# Fitting a nanobody to the loops of repetin

The surface that this nanobody covers on repetin, a protein from actinomycetes, is made mostly of loops, with a few strand residues alongside. It offers prolines, histidines, aromatic rings and aliphatic side chains, along with some charges and stretches of backbone open to hydrogen bonding.

The target, which may be one domain of repetin: MNALITLAATATLLTGISAVPGAAASPDAGGAKPTRSASVTGSAQIRYHPVPDDDIRFHFDVHAAPFTRPIPEAPSGLPTDARGTVRFSHVVEGTAYHAEAEVDCLLTGGPVATLTAIVTSTSHGHLPHGARLGFSVLDGNRDRMGFSWGLVDGRELRPCLAPAPFAETVRGDFTVRHVDVPLPD

The starting nanobody: EVQVVESGGGLVQPGGSLRLSCAASGFTSIVLNSIMGWYRQAPGNQHERVAIIFTTGIASYPDSVKGRFTISRDNAKNTGYLQMNSLKSEDTAVYYCATYVQSLYDGLQDYWGQGTQVTVSS

Modelled complex:
């Protein structure tokens, strides 16, 4: 539980301070950050080995939203619940193939994230609406990412299942912000 | 063990057609992506990619074969095809299938077949 500290002049106040009941978690003053959540943000172009010269780009706007997606097995939601979008494109023979997906799961560990997102729109019908896609990000000096278009055998990809971050970025940057998953009260 | 096997090569006259097949088998890990490409090499030349197809069915071709060659895939059979029409003598080469597989445990791996000869001559 993060607490906010308003002032550091504690030595001068010790002689005149009455104990204040409920002085837990005082709100931050001005410059303090809002409650942090894990996230993956940014845009980058990647080098993809089978087509190393192709223009392939990913944009992440992904944020942890723990305990916000109820399911029958977990009516309070899961600690890995998340929201946001993944947008991506691939230019093939001068045609830009775009897609957008809505995030349903995020897991972070240090500079690494895995996440899944559900396809909500495509420019050419090249991915099925409702398909779950998997992504991974390594936030380092040279960022890397991995991506999957689902299981080849047609089964639904499980939430937060993604390949290792196998592709290097060539332009742009991804940022992974890790925050420990909160426990429910 | 993963194996990639090409078939369908042979001798054909100019203007003729052939259909090459690429069968991939032996995967022991969960496959997350599979991309297939066809490459050719004539004696004394470097490999040239002549087609690639993504899991989505999107395909790309160089100008030298565009309009004459068509790549397709059957994901359920782990098999891809290269339909080659209006063949010319300069299409004579060994044709190789390459599969680029992203699996859960092994990352991105390349698997190449041994090649199938296509000869276009009068």

Numbering runs sequentially along each chain, without an antibody numbering scheme. All structures and changes in binding described here are computed, not measured. Each round makes one or two substitutions in the top-ranked nanobody so far, the running best, and compares the variant with it.

## CDR2 and CDR3 against the target's rings

Round 1 puts serine in place of Thr56, a CDR2 residue that rests against the target's His126 and Leu127. The variant scores below the starting design, so threonine stays. Serine only grazes His126 and no longer reaches Leu127, which suggests that threonine's methyl group supplies useful packing.

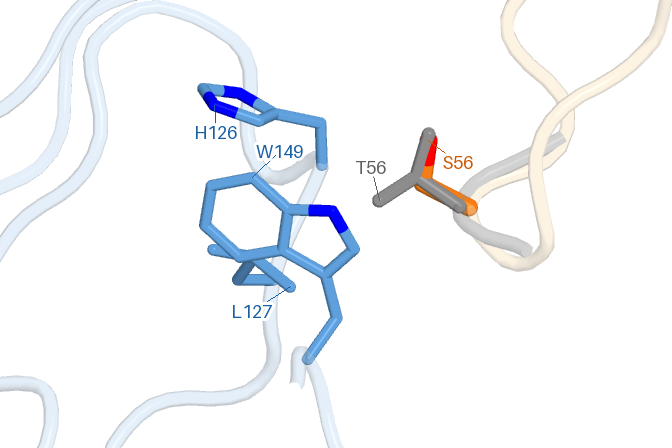
Serine in place of Thr56 near target His126, Leu127 and Trp149, with the old side chain gray, the new one orange and target residues blue. These views use one predicted model apiece and draw its polar contacts as dashes; the description keeps to bonds found in a majority of the models.

In round 2, alanine takes the place of Gln102 in CDR3, which lies against the target's Pro163 and Phe166. Predicted affinity is higher, and this becomes the running best. Alanine keeps both contacts, while the binder's Leu32 gains one with target Ala162. A methyl group may be enough for this nonpolar spot, sparing the cost of pulling a polar amide out of water.

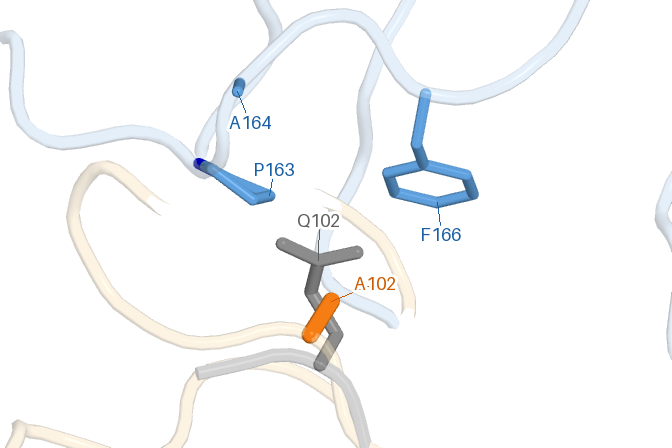
Alanine in place of Gln102, with target Pro163, Ala164 and Phe166.

Round 3 tries glutamine in place of Ile52, a CDR2 side chain nestled against the target's Pro50 and Val51. The substitution is predicted to be deleterious and is dropped. Glutamine hydrogen-bonds to the Pro50 backbone, but the packing goes, as do hydrogen bonds from the binder's Arg49, Ser60 and Asp110. The new bond probably cannot repay those losses.

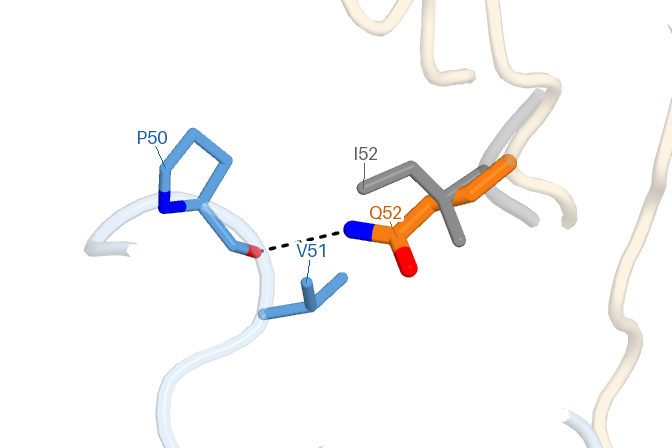
Glutamine in place of Ile52, with target Pro50 and Val51.

Round 4 combines valine in place of Phe54 with glutamine in place of Asp110. The phenylalanine leans on the target's Val51 and His90, and the aspartate hydrogen-bonds to its His49. This pair ranks far lower and is discarded. Valine touches target Trp149 instead, and glutamine has no stable partner. Both the missing ring and the missing hydrogen bond could contribute.

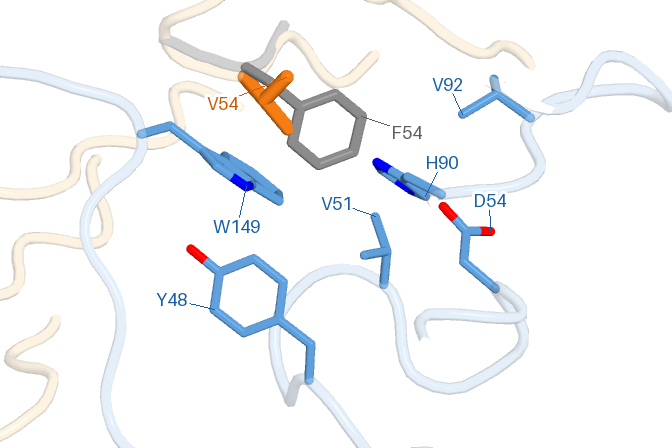
Valine in place of Phe54, with target residues including Val51, His90 and Trp149.

Round 5 puts valine in place of Ala59, which only brushes the target's Val92 and Glu93. The change is predicted to be neutral, and the running best keeps alanine. Valine makes the same faint contacts, so its extra bulk seems to find nothing to fill.

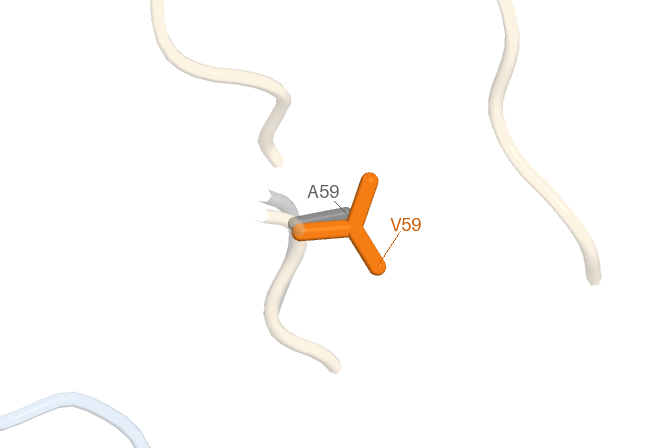
Valine in place of Ala59, with no target residue near enough to be drawn.

Round 6 brings leucine in place of Ile52, against target Pro50 and Val51, and serine in place of Gly107, which skims target Ala164 and Phe166. The variant scores below the running best and is set aside. Leucine hardly reaches isoleucine's partners, serine grazes only Phe166, and the binder's Arg49 and Asp110 lose their hydrogen bonds. Isoleucine's branching may fit better, although serine could share the blame.

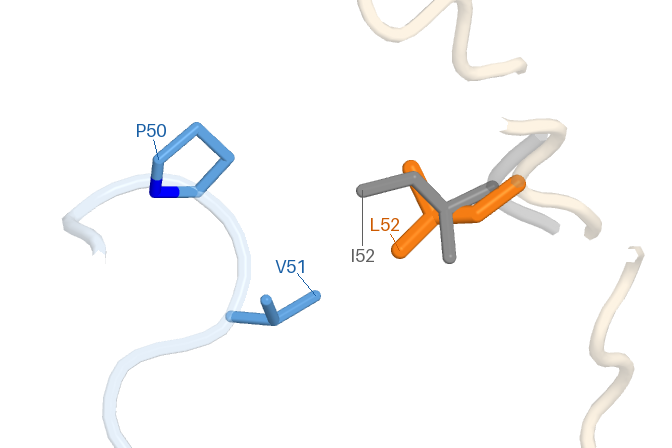
Leucine in place of Ile52, with target Pro50 and Val51.

## CDR1 and the loop around target Trp149

Round 7 puts isoleucine in place of Leu32, which contacts the target's Ala162 and Pro163, and proline in place of Ile35, which contacts its Tyr48 and Pro50. The pair ranks about level with the running best and is not kept. Ile32 meets target Ser148, Leu151 and Pro163, while Pro35 retains only Pro50. New packing may offset the losses, which include hydrogen bonds from the binder's Ser60 and Asp110.

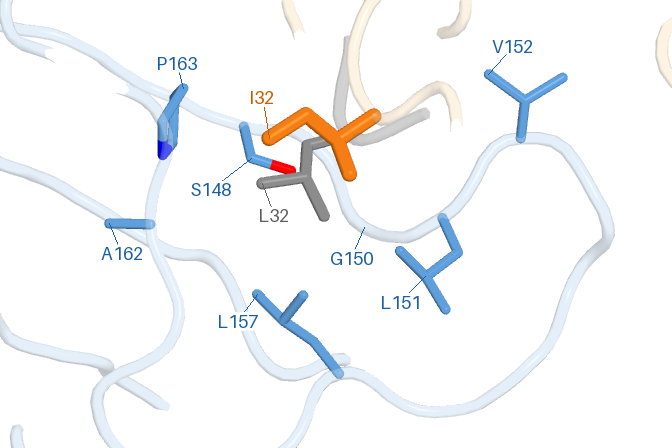
Isoleucine in place of Leu32, with target residues including Ser148, Leu151, Ala162 and Pro163.

Round 8 uses aspartate in place of Asn33 and valine in place of Ile35. The asparagine hydrogen-bonds to the target's Tyr48 and the backbone of its Phe147, while the isoleucine sits against target Tyr48 and Pro50. Predicted affinity is higher, and both substitutions carry forward. Yet Asp33 makes only glancing contacts, Val35 keeps just Tyr48, and the binder's Asp110 loses its hydrogen bond. The contacts do not explain this gain.

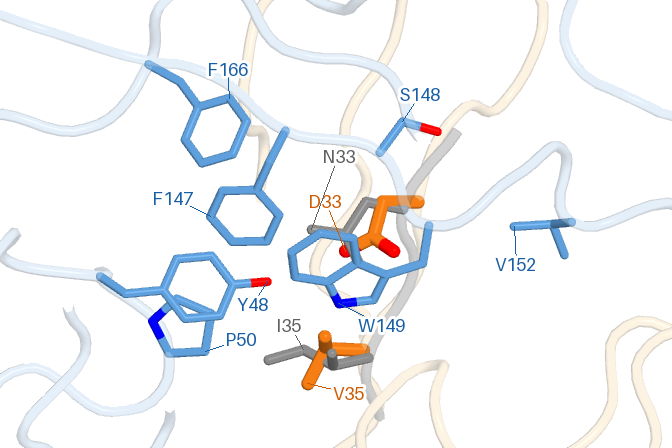
Aspartate in place of Asn33 and valine in place of Ile35, with target residues including Tyr48, Pro50, Phe147 and Trp149.

In round 9, aspartate replaces Ile30, which lightly touches target Leu151, and tyrosine replaces CDR3's Ser103, at the fringe of target Pro163 and Ala164. The pair is predicted to be beneficial and joins the running best. Asp30 has no lasting contact, and Tyr103 stays peripheral. Nearby, the binder's Leu32 now makes its backbone hydrogen bond with target Val152 instead of Ser148, and Asp33 bonds to the backbone of target Trp149. The benefit may come indirectly from a resettled CDR1, though neither substitution can be credited alone.

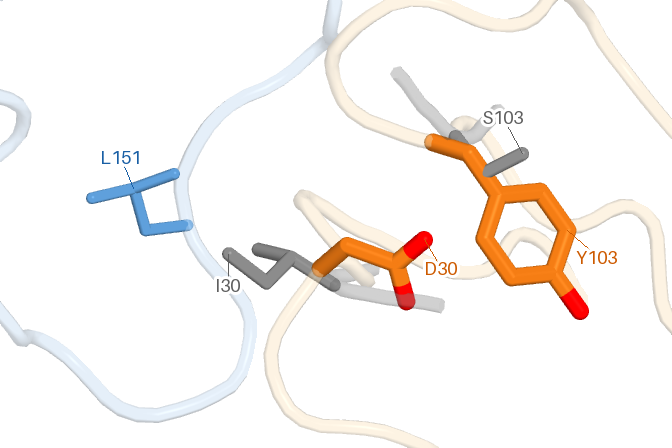
Tyrosine in place of Ser103 and aspartate in place of Ile30, with target Leu151.

## The target's strands and the reach of CDR3

Round 10 puts tyrosine in place of Ile58, which fits against the target's Val92, Tyr97 and His126, and threonine in place of Tyr103, loosely beside target Pro163 and Ala164. Predicted affinity is much lower, and neither is kept. Thr103 gains a backbone hydrogen bond with Ala164, but Tyr58 holds only Tyr97, and the binder's Phe54 loses target Val51. The likeliest explanation is that a large ring fits poorly where isoleucine sat.

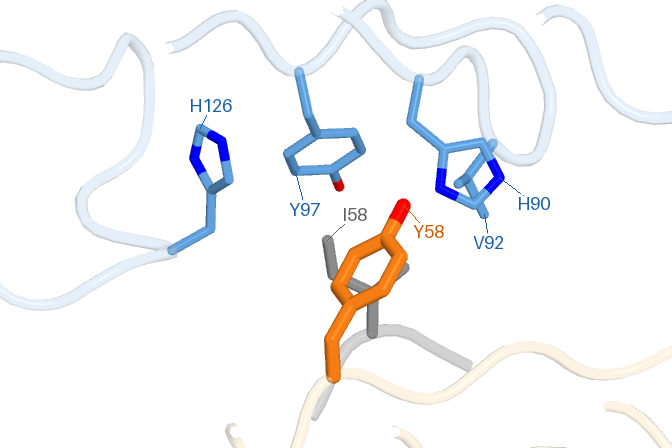
Tyrosine in place of Ile58, with target His90, Val92, Tyr97 and His126.

Round 11 restores serine in place of the peripheral Tyr103 and puts glutamate in place of Asp106, whose backbone bonds to that of target Ala164. The result is predicted to be neutral, leaving the running best unchanged. Ser103 stays at the fringe and Glu106 has no steady partner, but the binder's Leu104 takes over the bond to Ala164. CDR3 seems able to meet this backbone in more than one way.

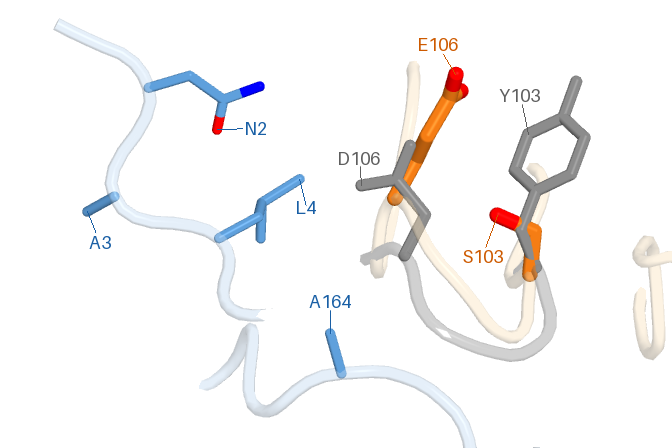
Glutamate in place of Asp106 and serine in place of Tyr103, with target Asn2, Ala3, Leu4 and Ala164.

Round 12 pairs tyrosine in place of Asp30, which lacks a stable target contact, with leucine in place of Tyr100, which rests on target Pro50. The variant scores far below the running best and is dropped. Tyr30 remains unengaged and Leu100 still meets Pro50, while the binder's Leu32, Val35 and Thr55 lose contacts along the target's Trp149 loop. Aromatic rings often stack well on proline, which might favor Tyr100, but the contacts leave the size of the drop unexplained.

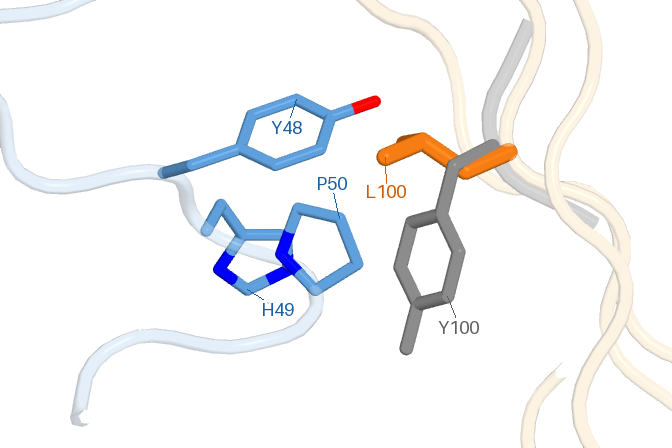
Leucine in place of Tyr100, with target Tyr48, His49 and Pro50.

In round 13, alanine replaces Asp106, the backbone partner of target Ala164, and leucine replaces Gly107, which skirts target Ala164 and Phe166. Predicted affinity is about the same, so the running best stands. Ala106 keeps the backbone bond, which evidently needs no aspartate side chain. Leu107 settles against Phe166 without a net benefit for the pair.

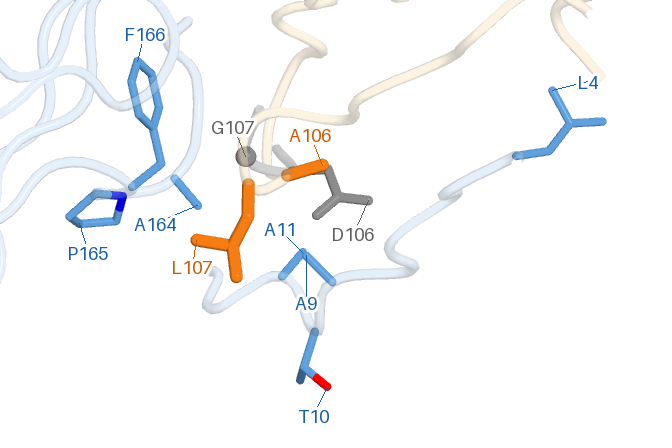
Alanine in place of Asp106 and leucine in place of Gly107, with target residues including Ala164, Pro165 and Phe166.

Round 14 tries valine in place of Ile58, against target Val92, Tyr97 and His126, and tryptophan in place of the loosely engaged Tyr103. The pair is predicted to be tolerated, with no real change in rank, and is not adopted. Valine loses His126 but keeps both strand residues, while tryptophan only brushes target Pro163 and Ala164. Set beside round 10, this suggests that a compact, branched side chain suits position 58.

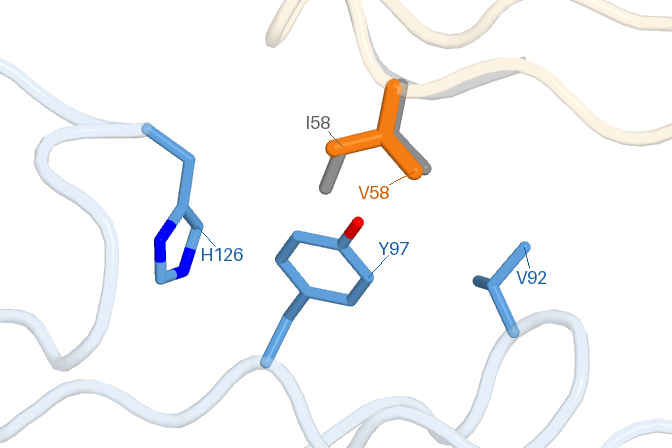
Valine in place of Ile58, with target Val92, Tyr97 and His126.

## Target His49 and the neighboring loops

Round 15 puts serine in place of Leu104, which covers the target's Leu161 and Ala162, and leucine in place of Asp110, which in the running best both touches and hydrogen-bonds to target His49. The variant ranks lower and is discarded. Ser104 exchanges the packing for a backbone bond with target Ala164, and Leu110 finds no stable contact. Either loss could account for the result.

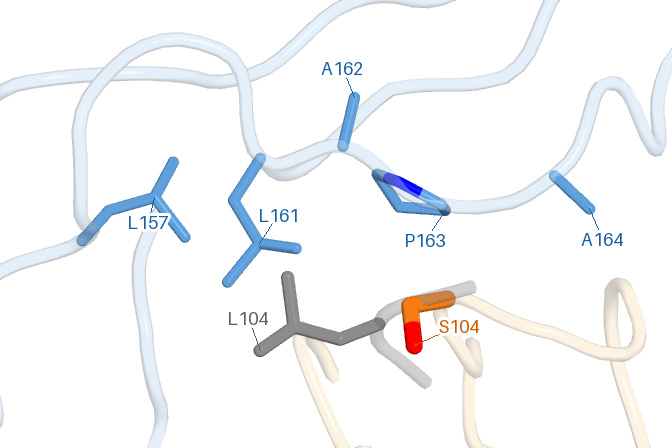
Serine in place of Leu104, with target residues including Leu161, Ala162 and Ala164.

Round 16 takes one substitution from round 4 on its own: glutamine in place of Asp110, the partner of target His49. It is predicted to be damaging, so aspartate stays. Glutamine scarcely reaches the histidine, and contacts along the target's Trp149 loop also fall away. A short carboxylate probably suits the histidine better than a longer, neutral amide. The hydrogen bond may not be the whole story, since it also vanishes in rounds 7 and 8 without a net penalty.

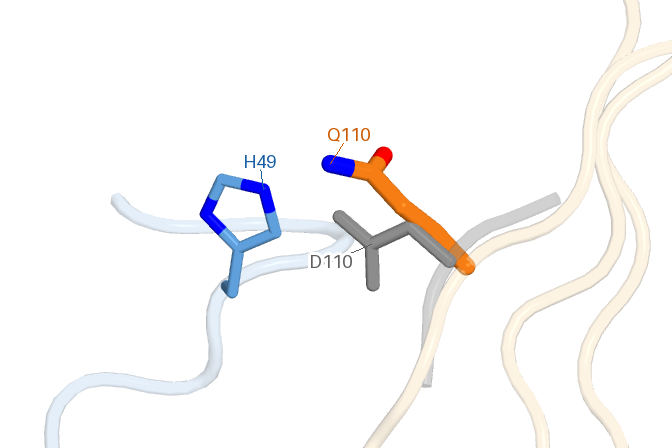
Glutamine in place of Asp110, with target His49.

Round 17 combines tryptophan in place of Asp33 with valine in place of Ile52. The aspartate lies against target Ser148 and Trp149, bonding to the latter's backbone, and the isoleucine spans target Pro50 and Val51. The pair ranks far lower and is not kept. Trp33 makes only faint contacts, Val52 retains just Val51, and the binder's Leu32 and Arg49 lose hydrogen bonds. Tryptophan may be too bulky for its site, valine too short for its own, or both.

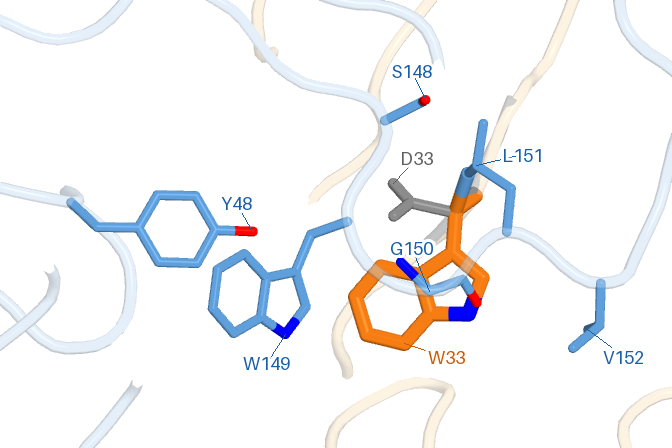
Tryptophan in place of Asp33, with target residues including Tyr48, Ser148, Trp149 and Val152.

## The whole interface

The overall best is the design from round 9, whose predicted affinity is far higher than that of the start. It carries aspartate in place of both Ile30 and Asn33, valine in place of Ile35, alanine in place of Gln102 and tyrosine in place of Ser103, and its interface is modelled with confidence.

Its sequence: EVQVVESGGGLVQPGGSLRLSCAASGFTSDVLDSVMGWYRQAPGNQHERVAIIFTTGIASYPDSVKGRFTISRDNAKNTGYLQMNSLKSEDTAVYYCATYVAYLYDGLQDYWGQGTQVTVSS

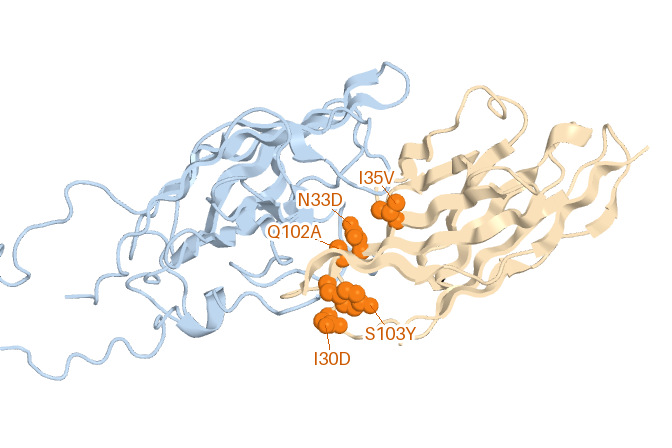
The final complex, with the target pale blue, the binder pale orange and side chains that differ from the start shown as orange spheres.

Against this surface of repetin, the predictions favor a closely fitted, largely nonpolar CDR2. That means Ile52 on target Pro50 and Val51, Thr56 on target His126 and Leu127, and isoleucine or valine at 58 on target Val92 and Tyr97. In CDR3 they favor a small alanine over glutamine at 102, and aspartate at 110 facing target His49. The binder's aromatic Phe54 and Tyr100 and aliphatic Leu104 also look worth keeping, as does the CDR1 combination of Asp30, Asp33 and Val35, though that evidence comes from paired substitutions.

Binder positions 59, 103, 106 and 107 appear more forgiving. Elsewhere, the predictions argue against glutamine at 52 or 110, against trimming Thr56 to serine and, less directly, against large rings at 33 or 58. They favor side chains that match the shape of each site, and a new hydrogen bond is not expected to make up for lost packing by itself.